The target was a clan AA aspartic protease from a Chloroflexota bacterium.

Target sequence: MVREDSVMGIFSVEISIGDIERRQWVDLSATVDTGGFMMSIPGSLLQAIEVTPTFTENVRMADGRTRTLDVGHVWLKLNGREVITYVAFNDDYTTPLLGSLALETLRMYVDPVEQRLLPMDSIPL

Starting nanobody, numbered sequentially rather than by an antibody scheme: QVQLVESGGGLVQAGDSLTLSCAASGRTSSIVLMGWFRQHPGKEREFVASIGARNGATYYADSVKGRFTISRDDVKNMVYLQMNSLKPEDTAVYYCAALGPGSRTTPDSIYAYWGQGTQVTVSS

Backbone model:
């Protein structure tokens, strides 16, 4: 498959998503997509664990069209790190995506050669 | 582990109604989300409807909104899909699916548990 504007190393990681009050957690496989900004999850799952959208964003799809998506907040666990980050409510049959905002909030980056996430152990101020 | 068994499929005429049932067994208390998918001949599976196992929140594909209703009975561990105003284009194998804690998703879906499917055929 030829990936337009993609970087090498698109791969999947195991994550856990939780509601803000930490009452419900779901384990998922998510595709790392550094070409995307915001993490996105099927809206049906987010609603089922009581994640409430708080605002909307206009997003540019790969085909150039603009869509408006609901956005909310979740706890995200990955590789022993846990942060609150934004999540877009995506179509219900789509694969969970982990975008650059979530990776930066987790202080992780992509190793495209080994297709894995590495920690940022030195934080610039 | 969760096992899902669909029933209620069959041959009906356009305009008829039909109710599909999905019986869940095993560790059903850990289910977070239940859903229905369908697969038309020669096509990939597509989402139909879902319901949250705790809060009952429902979600529908645009193609069935207003015609189909998903519901559940927690005492019986059953999920239902009421299909009204059926059209020949609704002809498909319908699958029940579930997601729960400890599930592992496939690359193409968040749902880890699937039933065997039930055929719905709508003749014109």
């Amino acid at each position: 498959m030829v990936r337009e504007d993609s970087v090498m190393g698109i791969f999947s990681v195991e994550i856990s998503i939780g509601d803000i009050e930490r009452r419900q957690w779901v384990d998922l496989s998510a595709t790392v997509d550094t070409g995307g900004f915001m993490m996105s999850i099927p809206g049906s799952l987010l609603q089922a664990i009581e994640v409430t959208p708080t605002f909307t964003e206009n997003v540019r799809m790969a085909d150039g069209r603009t869509r408006t998506l609901d956005v909310g907040h979740v706890w995200l666990k990955l590789n022993g790190r846990e942060v609150i980050t934004y999540v877009a409510f995506n179509d219900d049959y789509t694969t969970p995506l982990l975008g650059s905002l979530a990776l930066e909030t987790l202080r992780m980056y992509v190793d495209p050669v080994e297709q894995r996430l590495l920690p940022m152990d030195s934080i610039p101020l | 582990q969760v096992q899902l068994v669909e029933s209620g499929g069959g041959l009906v005429q356009a305009g008829d109604s039909l109710t599909l049932s999905c019986a869940a067994s095993g560790r059903t208390s850990s289910i977070v989300l239940m859903g229905w998918f369908r697969q038309h001949p020669g096509k990939e599976r597509e989402f139909v409807a879902s319901i949250g196992a705790r809060n009952g929140a429902t979600y529908y594909a645009d193609s069935v909104k207003g015609r189909f209703t998903i519901s559940r009975d927690d005492v019986k561990n059953m999920v239902y899909l009421q299909m009204n105003s059926l059209k020949p284009e609704d002809t498909a194998v319908y699958y029940c699916a579930a997601l729960g804690p400890g599930s592992r998703t496939t690359p193409d879906s968040i749902y880890a548990y699937w039933g065997q499917g039930t055929q719905v055929t709508v003749s014109s």

Every structure and binding effect described here was computed, not measured.

## Variant 1: T106S

The T106S change seemed to do nothing to predicted binding. Binder Thr106, in CDR3, had no consistent contact with the target, and the serine only grazed target Thr95. The edit kept the hydroxyl and removed a methyl group that apparently had little to do. The starting sequence remained the working design.

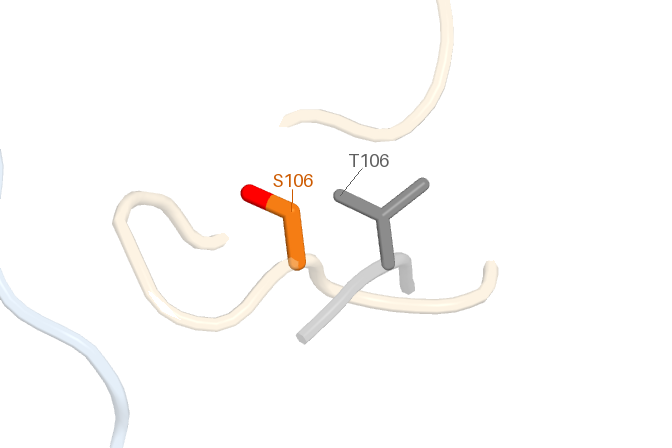
The T106S site, with the old side chain in gray and the new one in orange; target residues, blue in close-ups, are too distant to appear here. The close-ups each come from a single predicted structure, whose polar contacts are dashed; the description keeps to bonds found in a majority of the models.

## Variant 2: N55L

N55L was worth a look because it severely impaired predicted binding. In CDR2, Asn55 had hydrogen-bonded to the backbone of target Gln47 and rested against Ala48 and Glu50, where a target helix runs out into a loop. Leucine is similar in size, but its side chain cannot make that bond, which may explain the loss. The variant could not be placed reliably on the target, and Asn55 stayed.

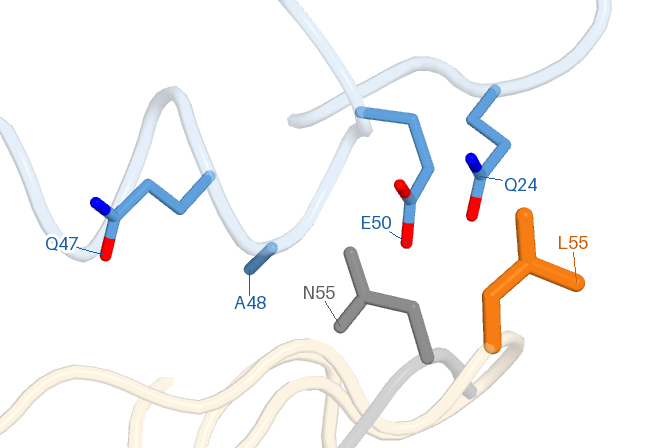
N55L with target Gln24, Gln47, Ala48 and Glu50.

## Variant 3: N55D

The modelled grip of the N55D variant loosened drastically, again leaving no trustworthy complex. Aspartate keeps the shape of asparagine but lacks the amide that can donate a hydrogen bond to the backbone of target Gln47. It would also bring a negative charge near target Glu50. Since neutral leucine failed too, the missing donor was the simplest shared explanation. The edit was dropped.

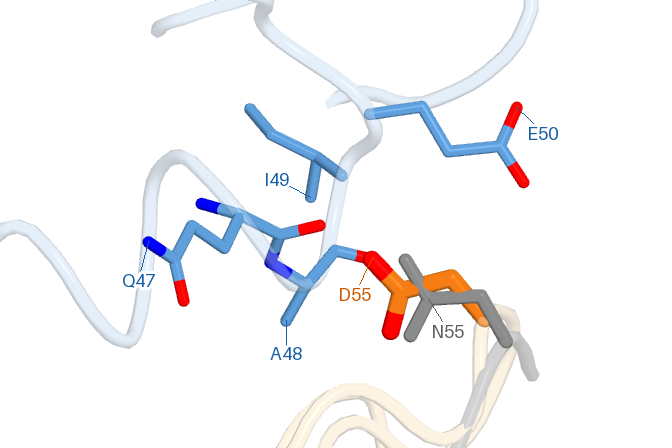
N55D overlaid on the earlier design's pose, with target Gln47, Ala48, Ile49 and Glu50.

## Variant 4: I110M

Predicted binding strength for the I110M variant was far lower than for the working design. Ile110 of CDR3 had sat in a hydrophobic patch formed by target Leu28, Pro42, Leu45 and Pro96. Methionine is also nonpolar, but it is longer, unbranched and more flexible, so the patch probably depended on shape as well as hydrophobicity. There was no dependable placement in which to check this, and isoleucine was retained.

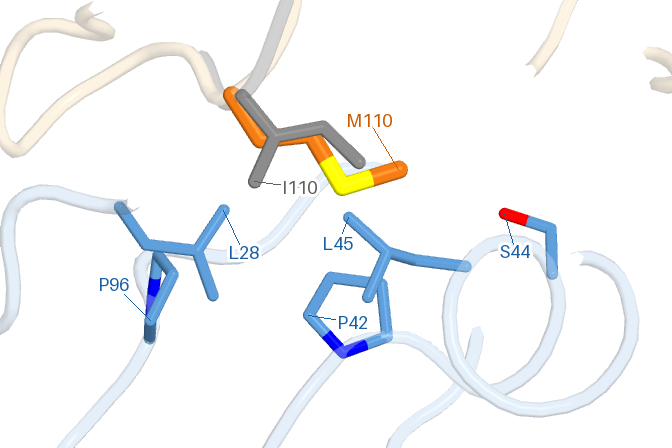
I110M among target Leu28, Pro42, Ser44, Leu45 and Pro96.

## Variant 5: Y111H

When it came to Y111H, computed binding got much worse. Tyr111 of CDR3 had only brushed target Ser44, yet with histidine the nanobody found no convincing position on the target. So slight a contact does not explain the result. The tyrosine may have supported the conformation of CDR3 itself, and it was left in place.

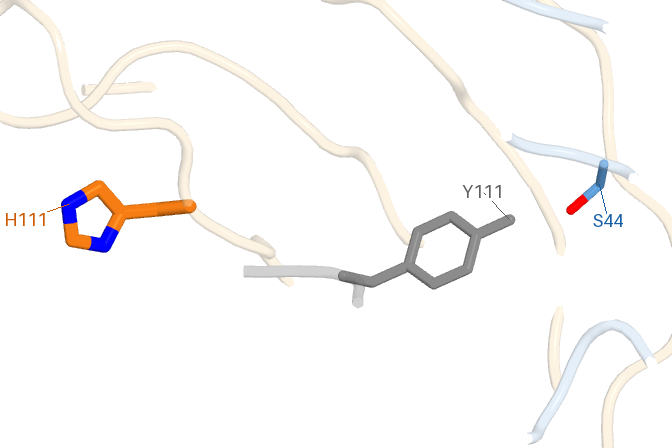
Y111H superimposed on the earlier design's pose, beside target Ser44.

## Variant 6: Y59L

The Y59L change seemed to make no real difference to predicted binding. Tyr59, in CDR2, had lain against target Ser44, Gln47 and Asp92, whereas leucine reached only Ser44. Giving up the other contacts cost little, which suggested that the ring gained little from covering this polar surface. The edit was not carried forward.

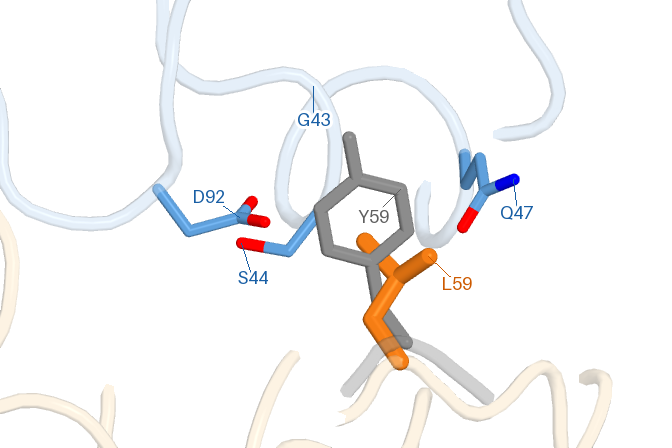
Y59L with target Gly43, Ser44, Gln47 and Asp92.

## Variant 7: P101R

P101R deserved a look because it improved predicted binding. Pro101 in CDR3 had made no lasting target contact, and the arginine lightly touched target Gln24 and Trp25, at the start of a strand. Meanwhile, binder Asn55 lost its contact with target Ala48, and binder Leu99 its contact with target Val26. These changes do not readily account for a gain, although replacing proline frees the backbone and restores its amide hydrogen, which may have helped the loop settle. P101R entered the working design.

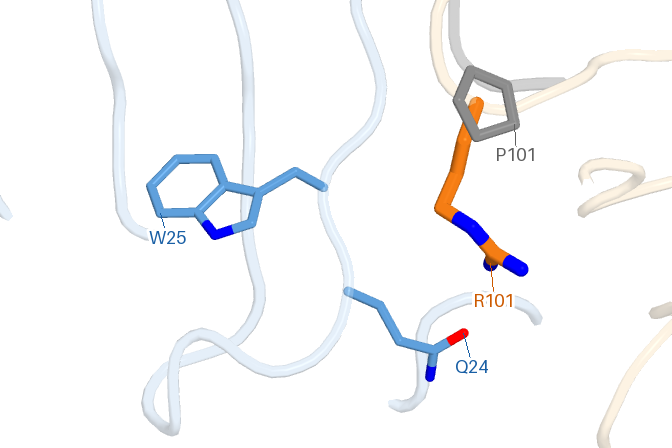
P101R next to target Gln24 and Trp25.

## Variant 8: D108R

The predicted grip of the D108R variant neither tightened nor loosened. Aspartate and arginine at this CDR3 position both just skimmed target Thr95, and binder Leu99 regained its contact with target Val26 without evident benefit. Tolerance of a full charge reversal suggested a side chain facing mostly solvent. The working design kept Asp108.

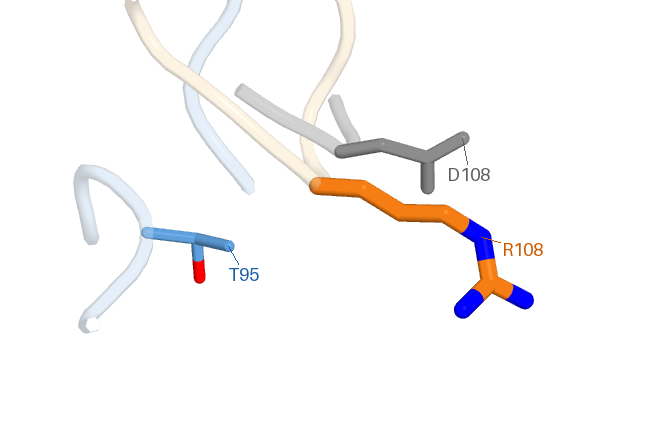
D108R near target Thr95.

## Variant 9: G102R

Computed binding strength for the G102R variant was higher than for the working design. Gly102 in CDR3 had scarcely reached target Asp27, whereas arginine formed a salt bridge with it. The backbone of neighboring binder Arg101 now hydrogen-bonded to the backbone of Asp27, and binder Leu99 settled against target Val26 and Leu28. The charge pair plausibly drew CDR3 onto this strand, though its contribution could not be separated from those of the other new contacts. G102R was carried forward with P101R.

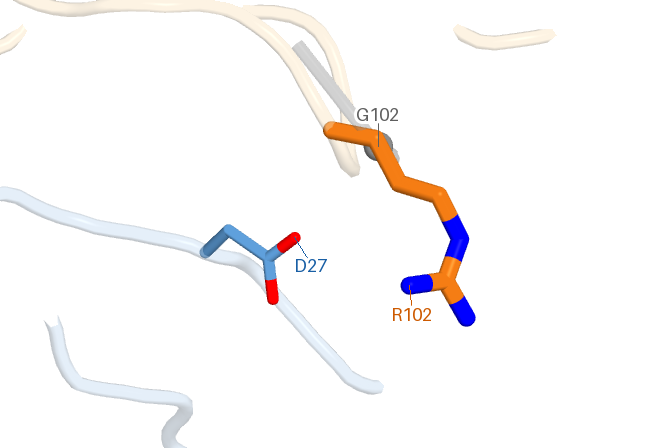
G102R with target Asp27.

## Variant 10: S109T

As for S109T, predicted binding stayed about where it was. Ser109 in CDR3 had no persistent partner on the target, and threonine made only a glancing contact with Tyr93 in a target loop. An extra methyl group at the rim presumably buried too little surface to matter, and the edit was not kept.

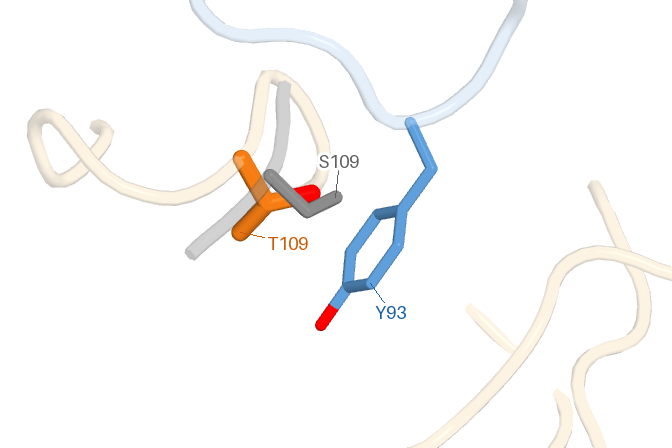
S109T beside target Tyr93.

## Variant 11: N55G

The N55G change seemed to hurt predicted binding badly. Glycine lost the hydrogen bond to the backbone of target Gln47 and made no stable contact in its place. The effect spread, with binder Leu33 coming away from target Leu45 and binder Leu99 from target Leu28. Glycine adds neither bulk nor charge, so its failure alongside leucine and aspartate strengthened the inference that the asparagine amide anchored CDR2. Asn55 was retained.

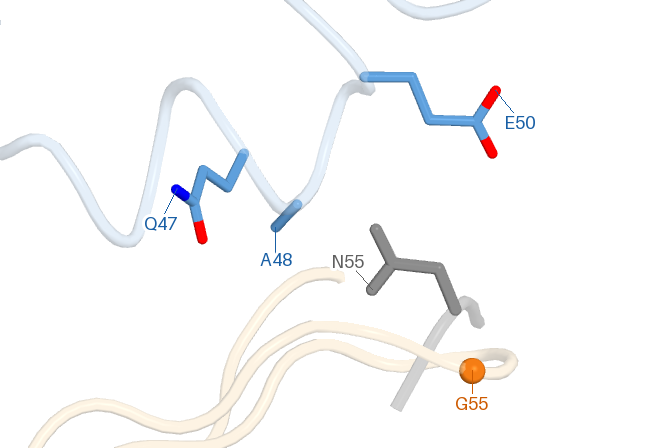
N55G with target Gln47, Ala48 and Glu50.

## Variant 12: V32N

V32N merited a look because it greatly weakened modelled binding. Val32 in CDR1 had leaned on target Val26, a simple nonpolar contact with the strand. Asparagine would put an amide against a side chain that offers no hydrogen bonds to replace those made with water. That remained an inference, since the variant's placement was unreliable, and the edit was discarded.

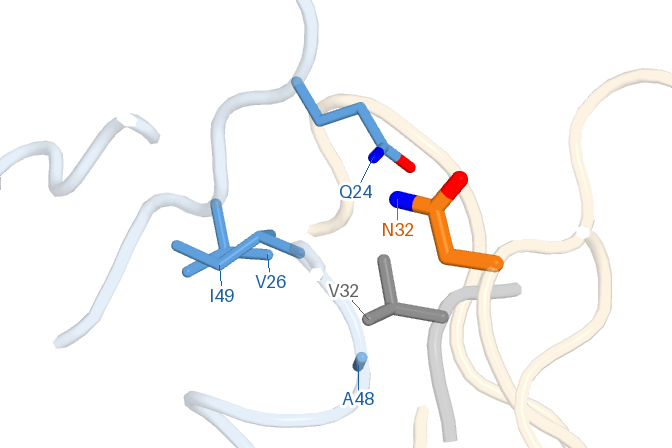
V32N with target Gln24, Val26, Ala48 and Ile49.

## Variant 13: Y59T

The computed grip of the Y59T variant tightened. Where tyrosine had spread over target Ser44, Gln47 and Asp92, threonine made a hydrogen bond to Gln47, and binder Asn55 came back into contact with target Glu50. Leucine had also shortened this side chain without a gain, albeit in an earlier working design, so a well-placed hydroxyl was a likelier cause than size alone. Y59T joined P101R and G102R in the working design.

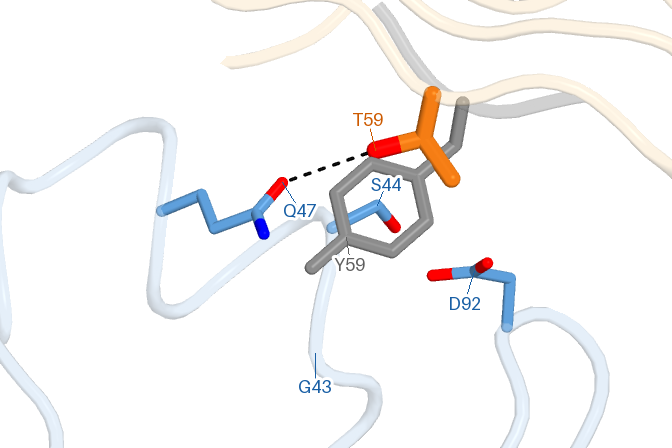
Y59T with target Gly43, Ser44, Gln47 and Asp92.

## Variant 14: L33P

Predicted binding strength for the L33P variant fell far below that of the working design. Leu33 in CDR1 had rested on Ser44 and Leu45 of the target helix, and with proline no credible complex emerged. Proline removes the leucine's reach, restricts the backbone and lacks an amide hydrogen, so either lost packing or local distortion could have been responsible. Leucine stayed.

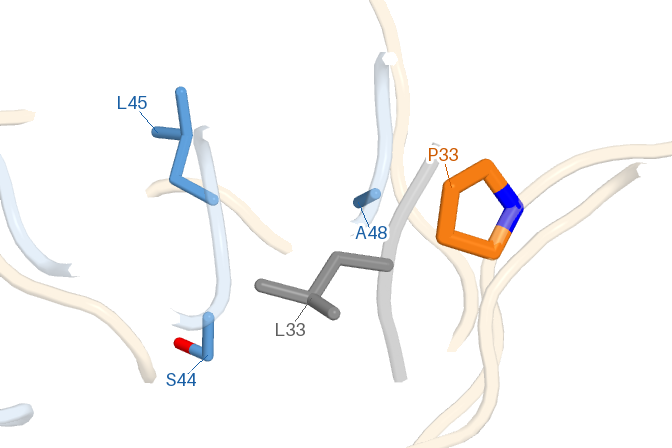
L33P with target Ser44, Leu45 and Ala48.

## Variant 15: V32T

When it came to V32T, predicted binding got worse, though less dramatically than with asparagine. Threonine has nearly the shape of valine and preserved the contact with target Val26, but it exchanges a methyl group for a hydroxyl. Together, the two variants suggested that the branched shape helped hold the contact while polarity carried a cost. Val32 was kept.

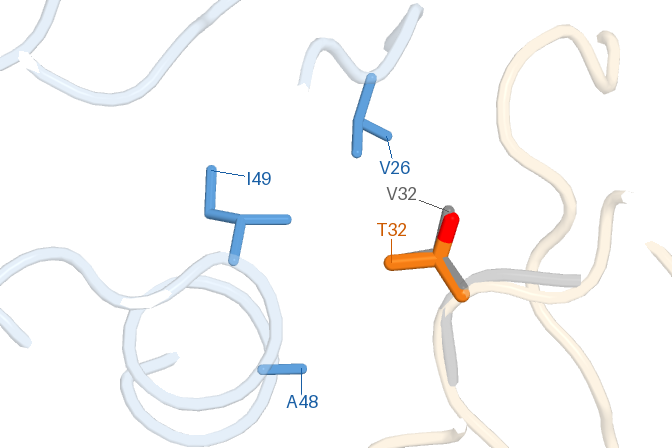
V32T with target Val26, Ala48 and Ile49.

## Variant 16: I110N

The I110N change seemed to do serious harm to predicted binding. Asparagine still touched target Pro42 and found a hydrogen bond to the backbone of target Thr94, but it gave up the isoleucine's contacts with Leu28, Leu45 and Pro96. The new bond apparently could not repay the lost hydrophobic burial. As with methionine, the result pointed to a close fit for isoleucine, and the edit was rejected.

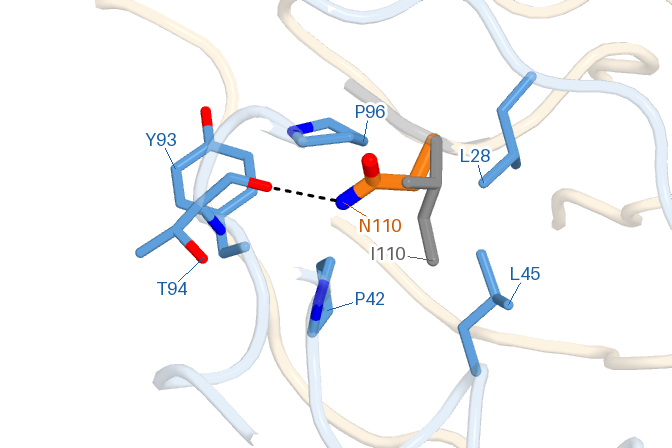
I110N among target Leu28, Pro42, Leu45, Tyr93, Thr94 and Pro96.

## The final design and what the target favored

The best design was Y59T+P101R+G102R, which was predicted to bind far better than the start and had a confidently modelled interface.

Final sequence: QVQLVESGGGLVQAGDSLTLSCAASGRTSSIVLMGWFRQHPGKEREFVASIGARNGATTYADSVKGRFTISRDDVKNMVYLQMNSLKPEDTAVYYCAALGRRSRTTPDSIYAYWGQGTQVTVSS

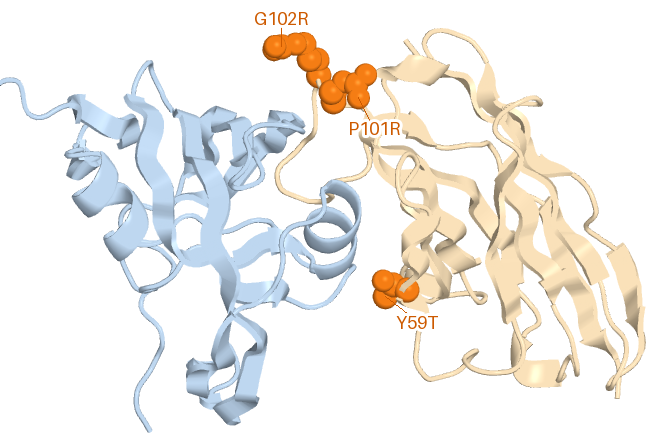
The whole final complex, with the target in pale blue, the binder in pale orange and the side chains that differ from the start as orange spheres.

The predictions favored a binder with a closely fitted aliphatic core. Binder Ile110 covered target Leu28, Pro42, Leu45 and Pro96, while binder Leu99 spanned target Val26, Leu28 and Leu45. From CDR1, Val32 met target Val26 and Leu33 met the helix. Framework Phe47 lay against target Asp92 and Tyr93, though neither it nor Leu99 was varied.

Around that core, they favored polar groups with specific partners. The target helix was best served by an asparagine at binder position 55 and a threonine at 59, both hydrogen-bonded to Gln47. Along the target strand, arginine was preferred to proline at 101 and to glycine at 102. The backbone bond between binder Arg101 and target Asp27 persisted in the final complex, but the Arg102 salt bridge was not among its steady contacts, so that charge pair is the less certain feature. Binder Thr105 and Pro107, both untested, added hydrogen bonds to target Ser29 and Thr95, respectively.

The edits tried at binder positions 106, 108 and 109 made little difference. The predictions argued against polar side chains at 32 or 110, methionine at 110, proline at 33 and loss of the amide at 55. They also favored keeping Tyr111 over histidine, despite how little of the target it touched.